Reshaping a minibinder against a putative lysozyme

The starting design is a 92-residue minibinder that rests its first helix and two of its strands against a helix of the target, a putative lysozyme. Its second strand also runs beside a target strand. Nothing here is measured: the structures are predictions, and the effect of each swap is deduced from how a model rates the interface.

Target sequence: MMNERNGRHISLIDHVHQSIRNILFTRIGTRVEREEYGSLLPELLDMPLNDITLLRCNAAVVLAIARWEPRYQIEHAQTQVVPQNGSLAVQIQLSGSLNGNLQNYIIEA

Starting binder: GKKHSRERKILIVVIDANSPREMTRRANEFVDRIEELYEEAKKKYKNVRLESEARFDKKKNKFRFEAYIIGEDDEGGEEAKEEAAEEAKAHQ

From the binder's helix, Pro20 and Met23 touch target Leu63, Val31 meets target Arg56, and Ile34 lies against target Leu55. Binder Tyr38 and Leu50 hydrogen-bond with target Asp51. On the binder's third strand, Phe63 and Phe65 cover the target's Leu55, Ala59 and Val62. Each mutant is made from the best design so far, the incumbent, and judged against it.

1. What happens with arginine in place of both Glu35 and Glu51 of the binder? Glu35, on the helix, leans on target Ile52, while Glu51, on the second strand, has no lasting partner.

Result: Predicted affinity is lower, and the starting design stays. The mutant cannot be placed reliably on the target. Two charge reversals may be unwelcome on a surface that carries target Arg56, but their effects cannot be separated.

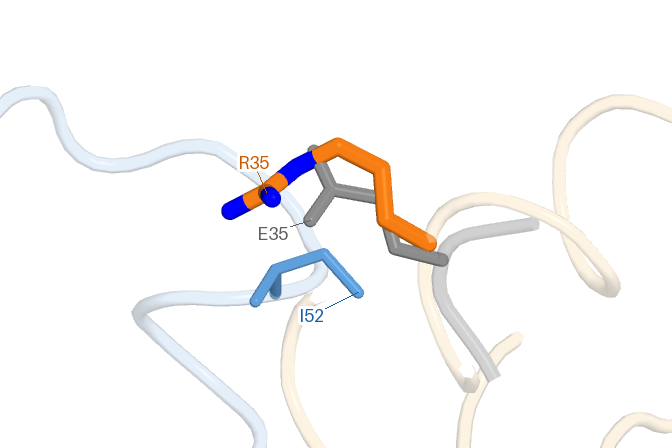
Arginine in place of binder Glu35 near target Ile52, with the old side chain gray, the new one orange and the target residue blue. Dashes in these pictures mark polar contacts in a single prediction; only those that persist from model to model count as bonds in the text.

2. How about tryptophan in place of Glu35, with valine in place of Arg55? Binder Glu35 touches target Ile52, and Arg55, on the second strand, rests against target Glu75.

Result: The pair is predicted to destabilize the complex and is dropped. No trustworthy pose emerges. The large ring may fit poorly, or the binder may miss a positive charge beside the target's glutamate.

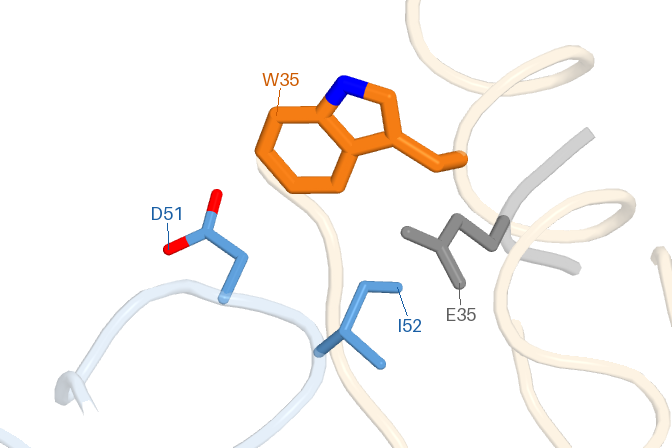
Tryptophan in place of binder Glu35, with target Asp51 and Ile52.

3. What follows from histidine in place of Ala54 and tyrosine in place of Phe65? Binder Ala54, on the second strand, touches target Val62, and binder Phe65 covers target Leu55 and Ala59.

Result: This mutant has lower predicted affinity and an uncertain pose, so neither swap is kept. Both bring polar groups to a greasy patch, where burial without a hydrogen-bond partner could be costly.

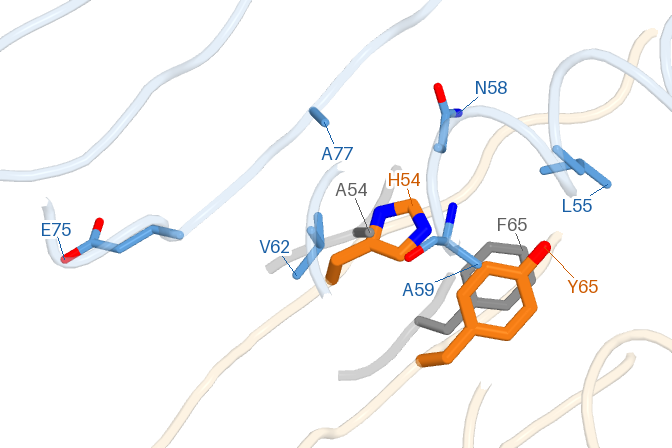
Histidine and tyrosine in place of binder Ala54 and Phe65, among target residues including Leu55, Ala59 and Val62.

4. Does isoleucine in place of Leu37 matter? This residue of the binder's helix makes no consistent contact with the target.

Result: Predicted affinity is essentially unchanged, and the incumbent stands. Isoleucine finds no steady partner either, so the interface probably feels little of this change in shape.

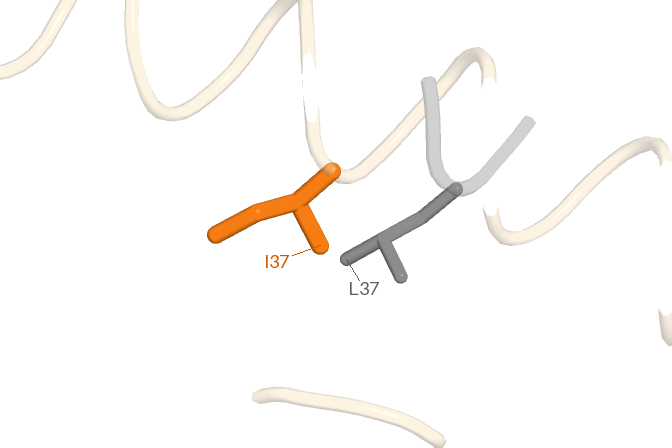
Isoleucine in place of binder Leu37, with no target residue near enough to draw.

5. What of glutamate in place of Met23 and tryptophan in place of Phe65? The binder's methionine lies on target Leu63, and its phenylalanine on target Leu55 and Ala59.

Result: The complex is predicted to be about as stable as before, and the swaps are not adopted. The mutant's position is too uncertain for contacts to explain why such substantial changes make so little difference.

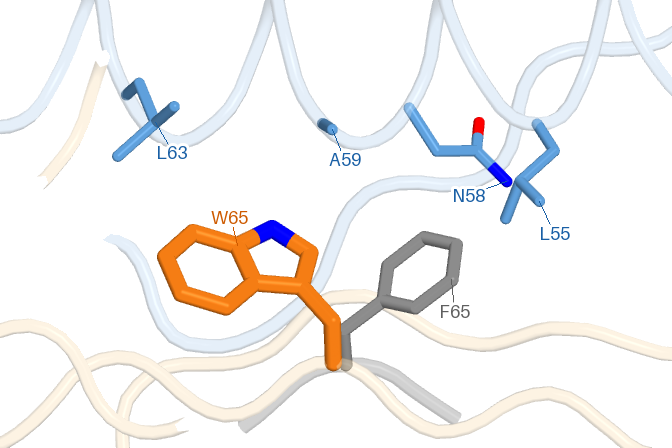
Tryptophan in place of binder Phe65, with target Leu55, Asn58, Ala59 and Leu63.

6. What does the binder's helix make of valine in place of both Thr24 and Ile34? Thr24 only grazes target Leu63, while Ile34 sits against target Leu55.

Result: Predicted affinity is higher, and this mutant becomes the incumbent. Binder Val24 settles against target Leu63, and Val34 keeps the contact with target Leu55. Binder Val31 now reaches that leucine too, while Phe65 trades it for target Val62. The helix may be seating itself more snugly, though neither swap can be credited alone.

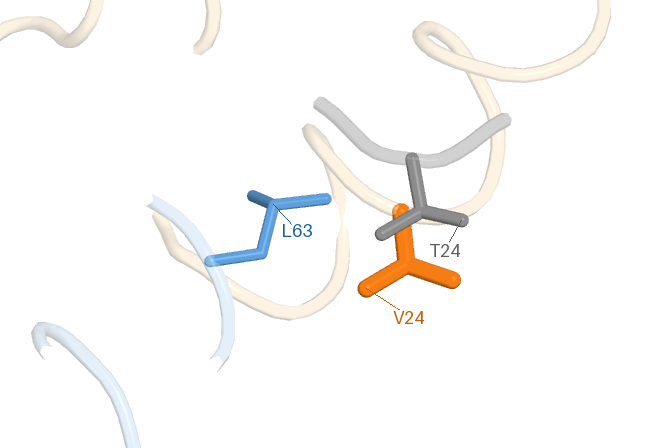
Valine in place of binder Thr24, beside target Leu63.

7. Where do methionine in place of Phe30 and leucine in place of Lys58 lead? In the incumbent, Phe30 on the helix contacts target Leu55, and Lys58, in a loop, forms a salt bridge with target Glu75.

Result: Together they are predicted to destabilize the complex, and the incumbent stays. With no dependable pose, the reason is conjecture: leucine cannot make the salt bridge, and flexible methionine may be a poor substitute for a flat ring.

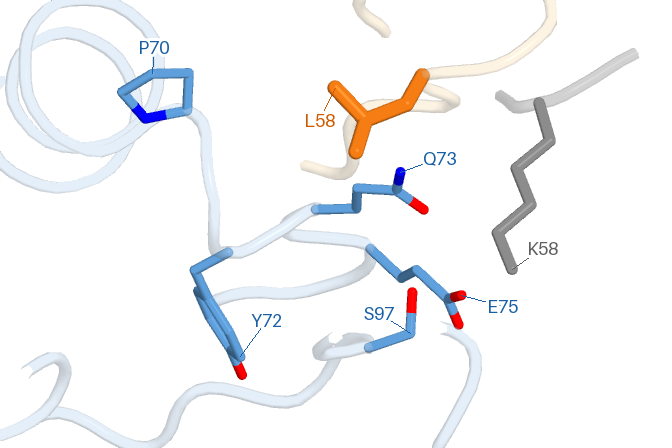
Leucine in place of binder Lys58, overlaid on the incumbent's pose near target residues including Gln73 and Glu75.

8. What should we expect from glutamate in place of Pro20 and phenylalanine in place of Leu50? Binder Pro20, early in the helix, touches target Ala66. Leu50, on the second strand, nestles against target Asp51 and Ile52 and hydrogen-bonds to the aspartate through its backbone.

Result: Predicted affinity is far lower, and the mutant is discarded. Its placement is unresolved. A rigid ring might crowd the leucine's niche and disturb the backbone bond, but the new charge on the helix could also contribute.

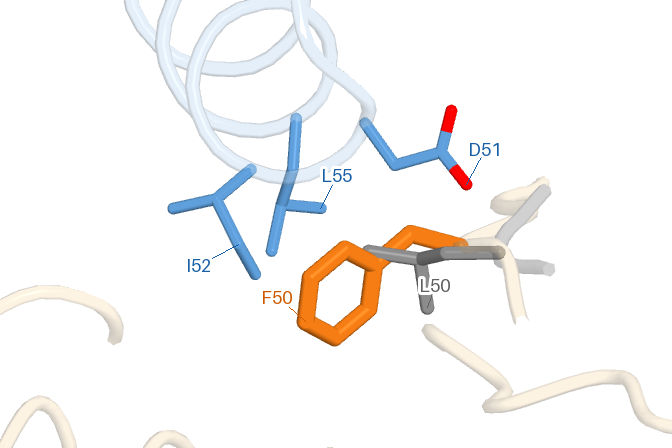
Phenylalanine in place of binder Leu50, overlaid on the incumbent's pose with target Asp51, Ile52 and Leu55.

9. And glutamate in place of Leu50, by itself? This is the same binder leucine that lies against target Asp51 and Ile52.

Result: The swap is predicted to destabilize the complex severely, so leucine remains. There is no reliable pose, but this time the loss belongs to a single position. Glutamate probably both forfeits hydrophobic contact and repels the target's aspartate.

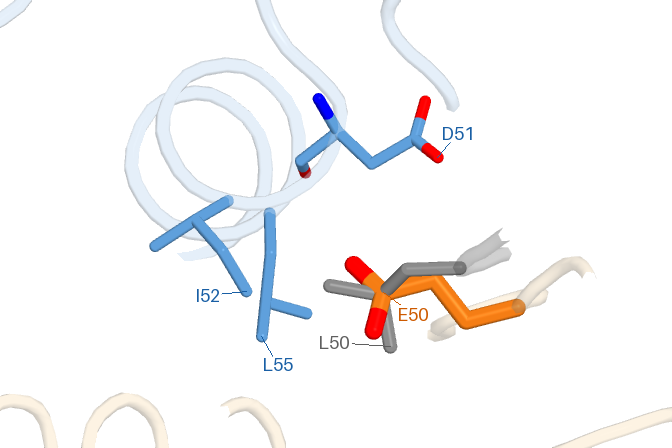
Glutamate in place of binder Leu50, with target Asp51, Ile52 and Leu55.

10. How do the binder's strands respond to isoleucine in place of Phe56 and valine in place of Phe65? Phe56 shares a backbone hydrogen bond with target Glu75, and Phe65 touches target Ala59 and Val62.

Result: Predicted affinity holds roughly level, leaving the incumbent in place. Binder Ile56 keeps the backbone bond and reaches target Val62, whereas Val65 merely brushes target Leu55 and Ala59. Elsewhere, binder Ser52 gains a backbone bond to target Asn58 and binder Phe63 meets target Leu63, but binder Asp32 loses its salt bridge to target Arg56. Gains and losses may cancel.

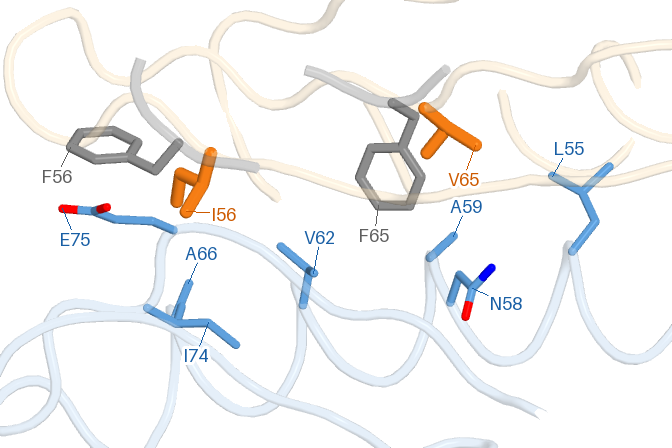
Isoleucine and valine in place of binder Phe56 and Phe65, with target residues including Leu55, Ala59, Val62 and Glu75.

11. What comes of isoleucine in place of both Glu35 and Ala67? The incumbent's Glu35 touches target Ile52 and forms a salt bridge with target Arg56. Its Ala67, on the third strand, just reaches target Leu55.

Result: Much lower predicted affinity rules this mutant out, and no clear pose is found. The lost salt bridge may contribute, as may a branched side chain forced into the space of an alanine.

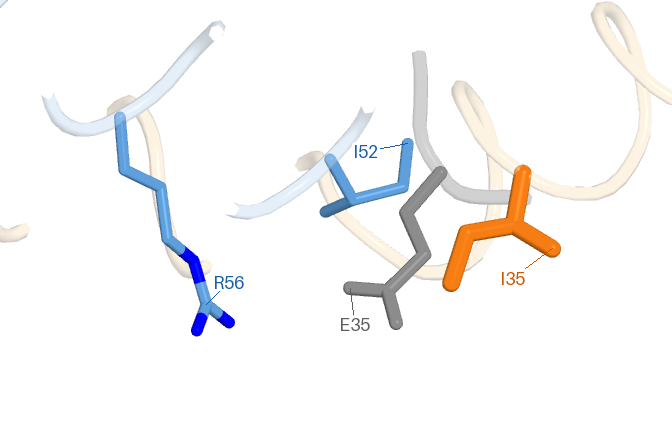
Isoleucine in place of binder Glu35, with target Ile52 and Arg56.

12. What about leucine in place of Phe30 and methionine in place of Val31? Both residues of the binder's helix contact target Leu55, and Val31 also meets target Arg56.

Result: These swaps are predicted to destabilize the complex greatly, and both are left behind. The new contacts cannot be read with confidence. Since all the side chains involved are hydrophobic, shape seems to matter at one or both positions.

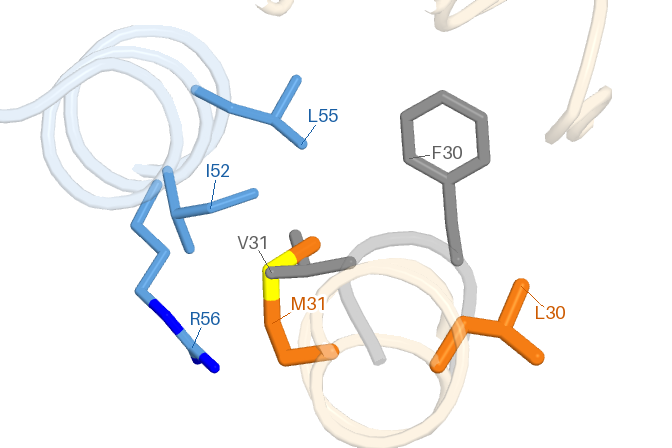
Leucine and methionine in place of binder Phe30 and Val31, overlaid on the incumbent's pose with target Ile52, Leu55 and Arg56.

13. How does the binder fare with methionine in place of Glu35 and phenylalanine in place of Ala54? Glu35 engages target Ile52 and Arg56. Ala54 touches target Val62 and pairs its backbone with that of target Ala77.

Result: There is little change in predicted affinity, and the incumbent is retained. Binder Met35 still touches target Ile52. Binder Phe54 keeps the backbone bond and spreads over target Val62, Ile74, Glu75 and Ala77. However, target Arg56 loses its salt bridges to binder positions 32 and 35, so the broader packing may only repay that loss.

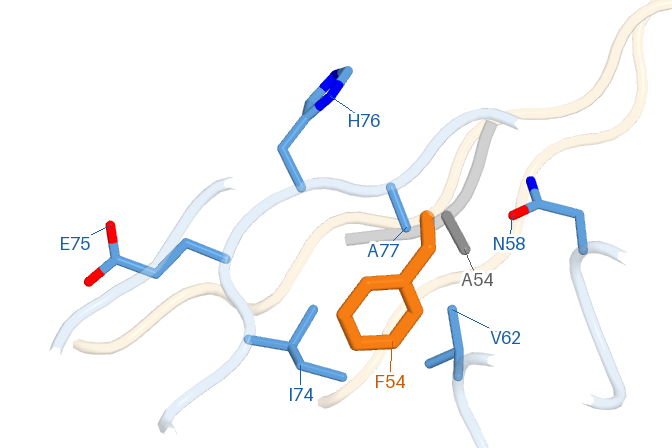
Phenylalanine in place of binder Ala54, with target residues including Val62, Ile74, Glu75 and Ala77.

14. Which way do leucine in place of Glu35 and arginine in place of Glu53 take us? Binder Glu35 has its contacts with target Ile52 and Arg56, and Glu53, on the second strand, hydrogen-bonds to target His76.

Result: Predicted affinity is lower, so both glutamates stay. The pose is doubtful, but giving up a salt bridge and a hydrogen-bond acceptor together is a plausible cause.

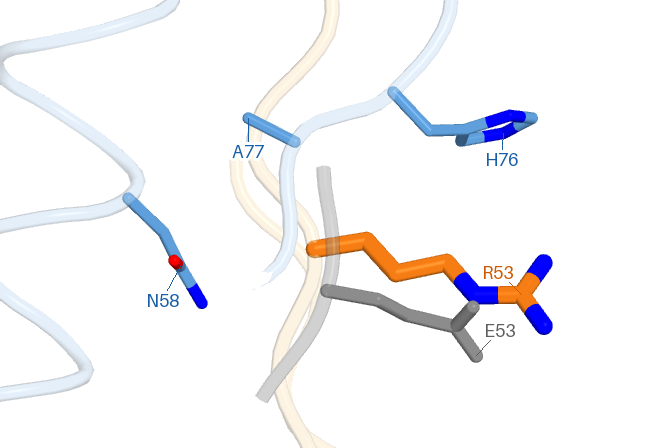
Arginine in place of binder Glu53, with target Asn58, His76 and Ala77.

15. What does histidine in place of Ser52 do? This small residue on the binder's second strand makes only glancing contact with target Leu55, Asn58 and Gln78.

Result: The swap is predicted to stabilize the complex greatly, giving a new incumbent. Binder His52 presses against target Leu54, Leu55 and Asn58, makes a backbone hydrogen bond to target Gln78, and bonds to the backbone of target Thr79. Binder Ala27 and Phe63 also pick up target Leu63 and Ile74 respectively, although some other contacts lapse. The polar ring likely fills space that serine leaves open between the target's helix and strand.

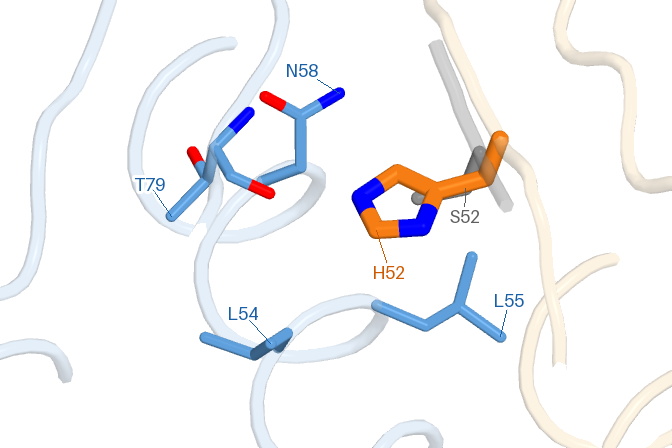
Histidine in place of binder Ser52, with target Leu54, Leu55, Asn58 and Thr79.

16. What happens with alanine in place of Lys9 and threonine in place of Val24? Lys9, on the binder's first strand, has no regular target contact. Val24, which returns to its original identity, by now only skims target Leu63.

Result: Predicted affinity is higher, and both swaps are carried forward. Binder Thr24 rests against target Leu63, Ala9 has no steady partner, and binder Lys58 gains packing against target Glu75. These contacts do not clearly explain the gain. Position 24 has now changed in both directions within improved mutants, so no preference there is established.

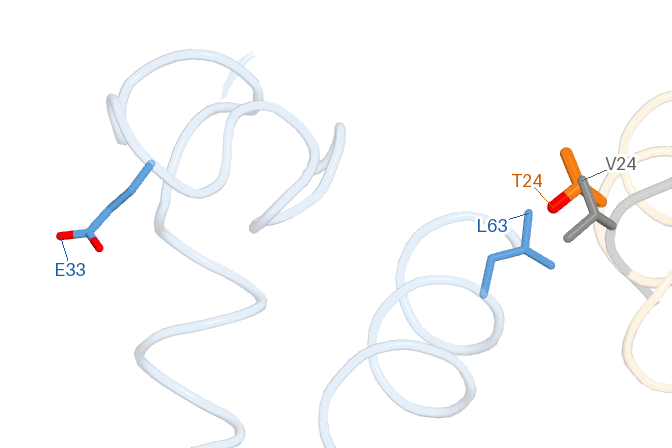
Threonine in place of binder Val24, with target Glu33 and Leu63.

Mutant 16 is the best design overall, with far higher predicted affinity than the start and a confidently modelled interface. It carries alanine in place of Lys9, valine in place of Ile34 and histidine in place of Ser52.

Final binder: GKKHSRERAILIVVIDANSPREMTRRANEFVDRVEELYEEAKKKYKNVRLEHEARFDKKKNKFRFEAYIIGEDDEGGEEAKEEAAEEAKAHQ

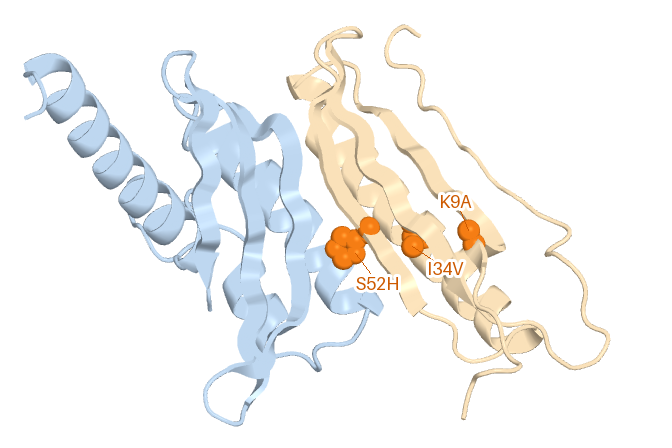
The final complex, with the target pale blue, the binder pale orange and the side chains that differ from the start as orange spheres.

What, then, does this target want? The predictions favor closely fitted, mostly hydrophobic cover for its helix: binder Met23, Thr24 and Ala27 on target Leu63, binder Phe30, Val31 and Val34 on target Leu55, and binder Phe63 and Phe65 on target Val62. Along the target's strand, they favor backbone pairing from binder positions 54 and 56, whose side chains have some latitude, as does position 65. The clearest single gain comes from histidine at binder position 52, which offers both packing and hydrogen bonding.

Around this core, the favored design supplies polar partners: binder Tyr38 for target Asp51, binder Asp32 and Glu35 for target Arg56, binder Glu53 for target His76, and binder Lys58 for target Glu75. The predictions support keeping leucine at binder position 50 and avoiding a negative charge there. More tentatively, since the evidence comes from paired swaps, they discourage reshaping binder positions 30 and 31 together, adding polar rings at both 54 and 65, or surrendering salt bridges without new packing in return.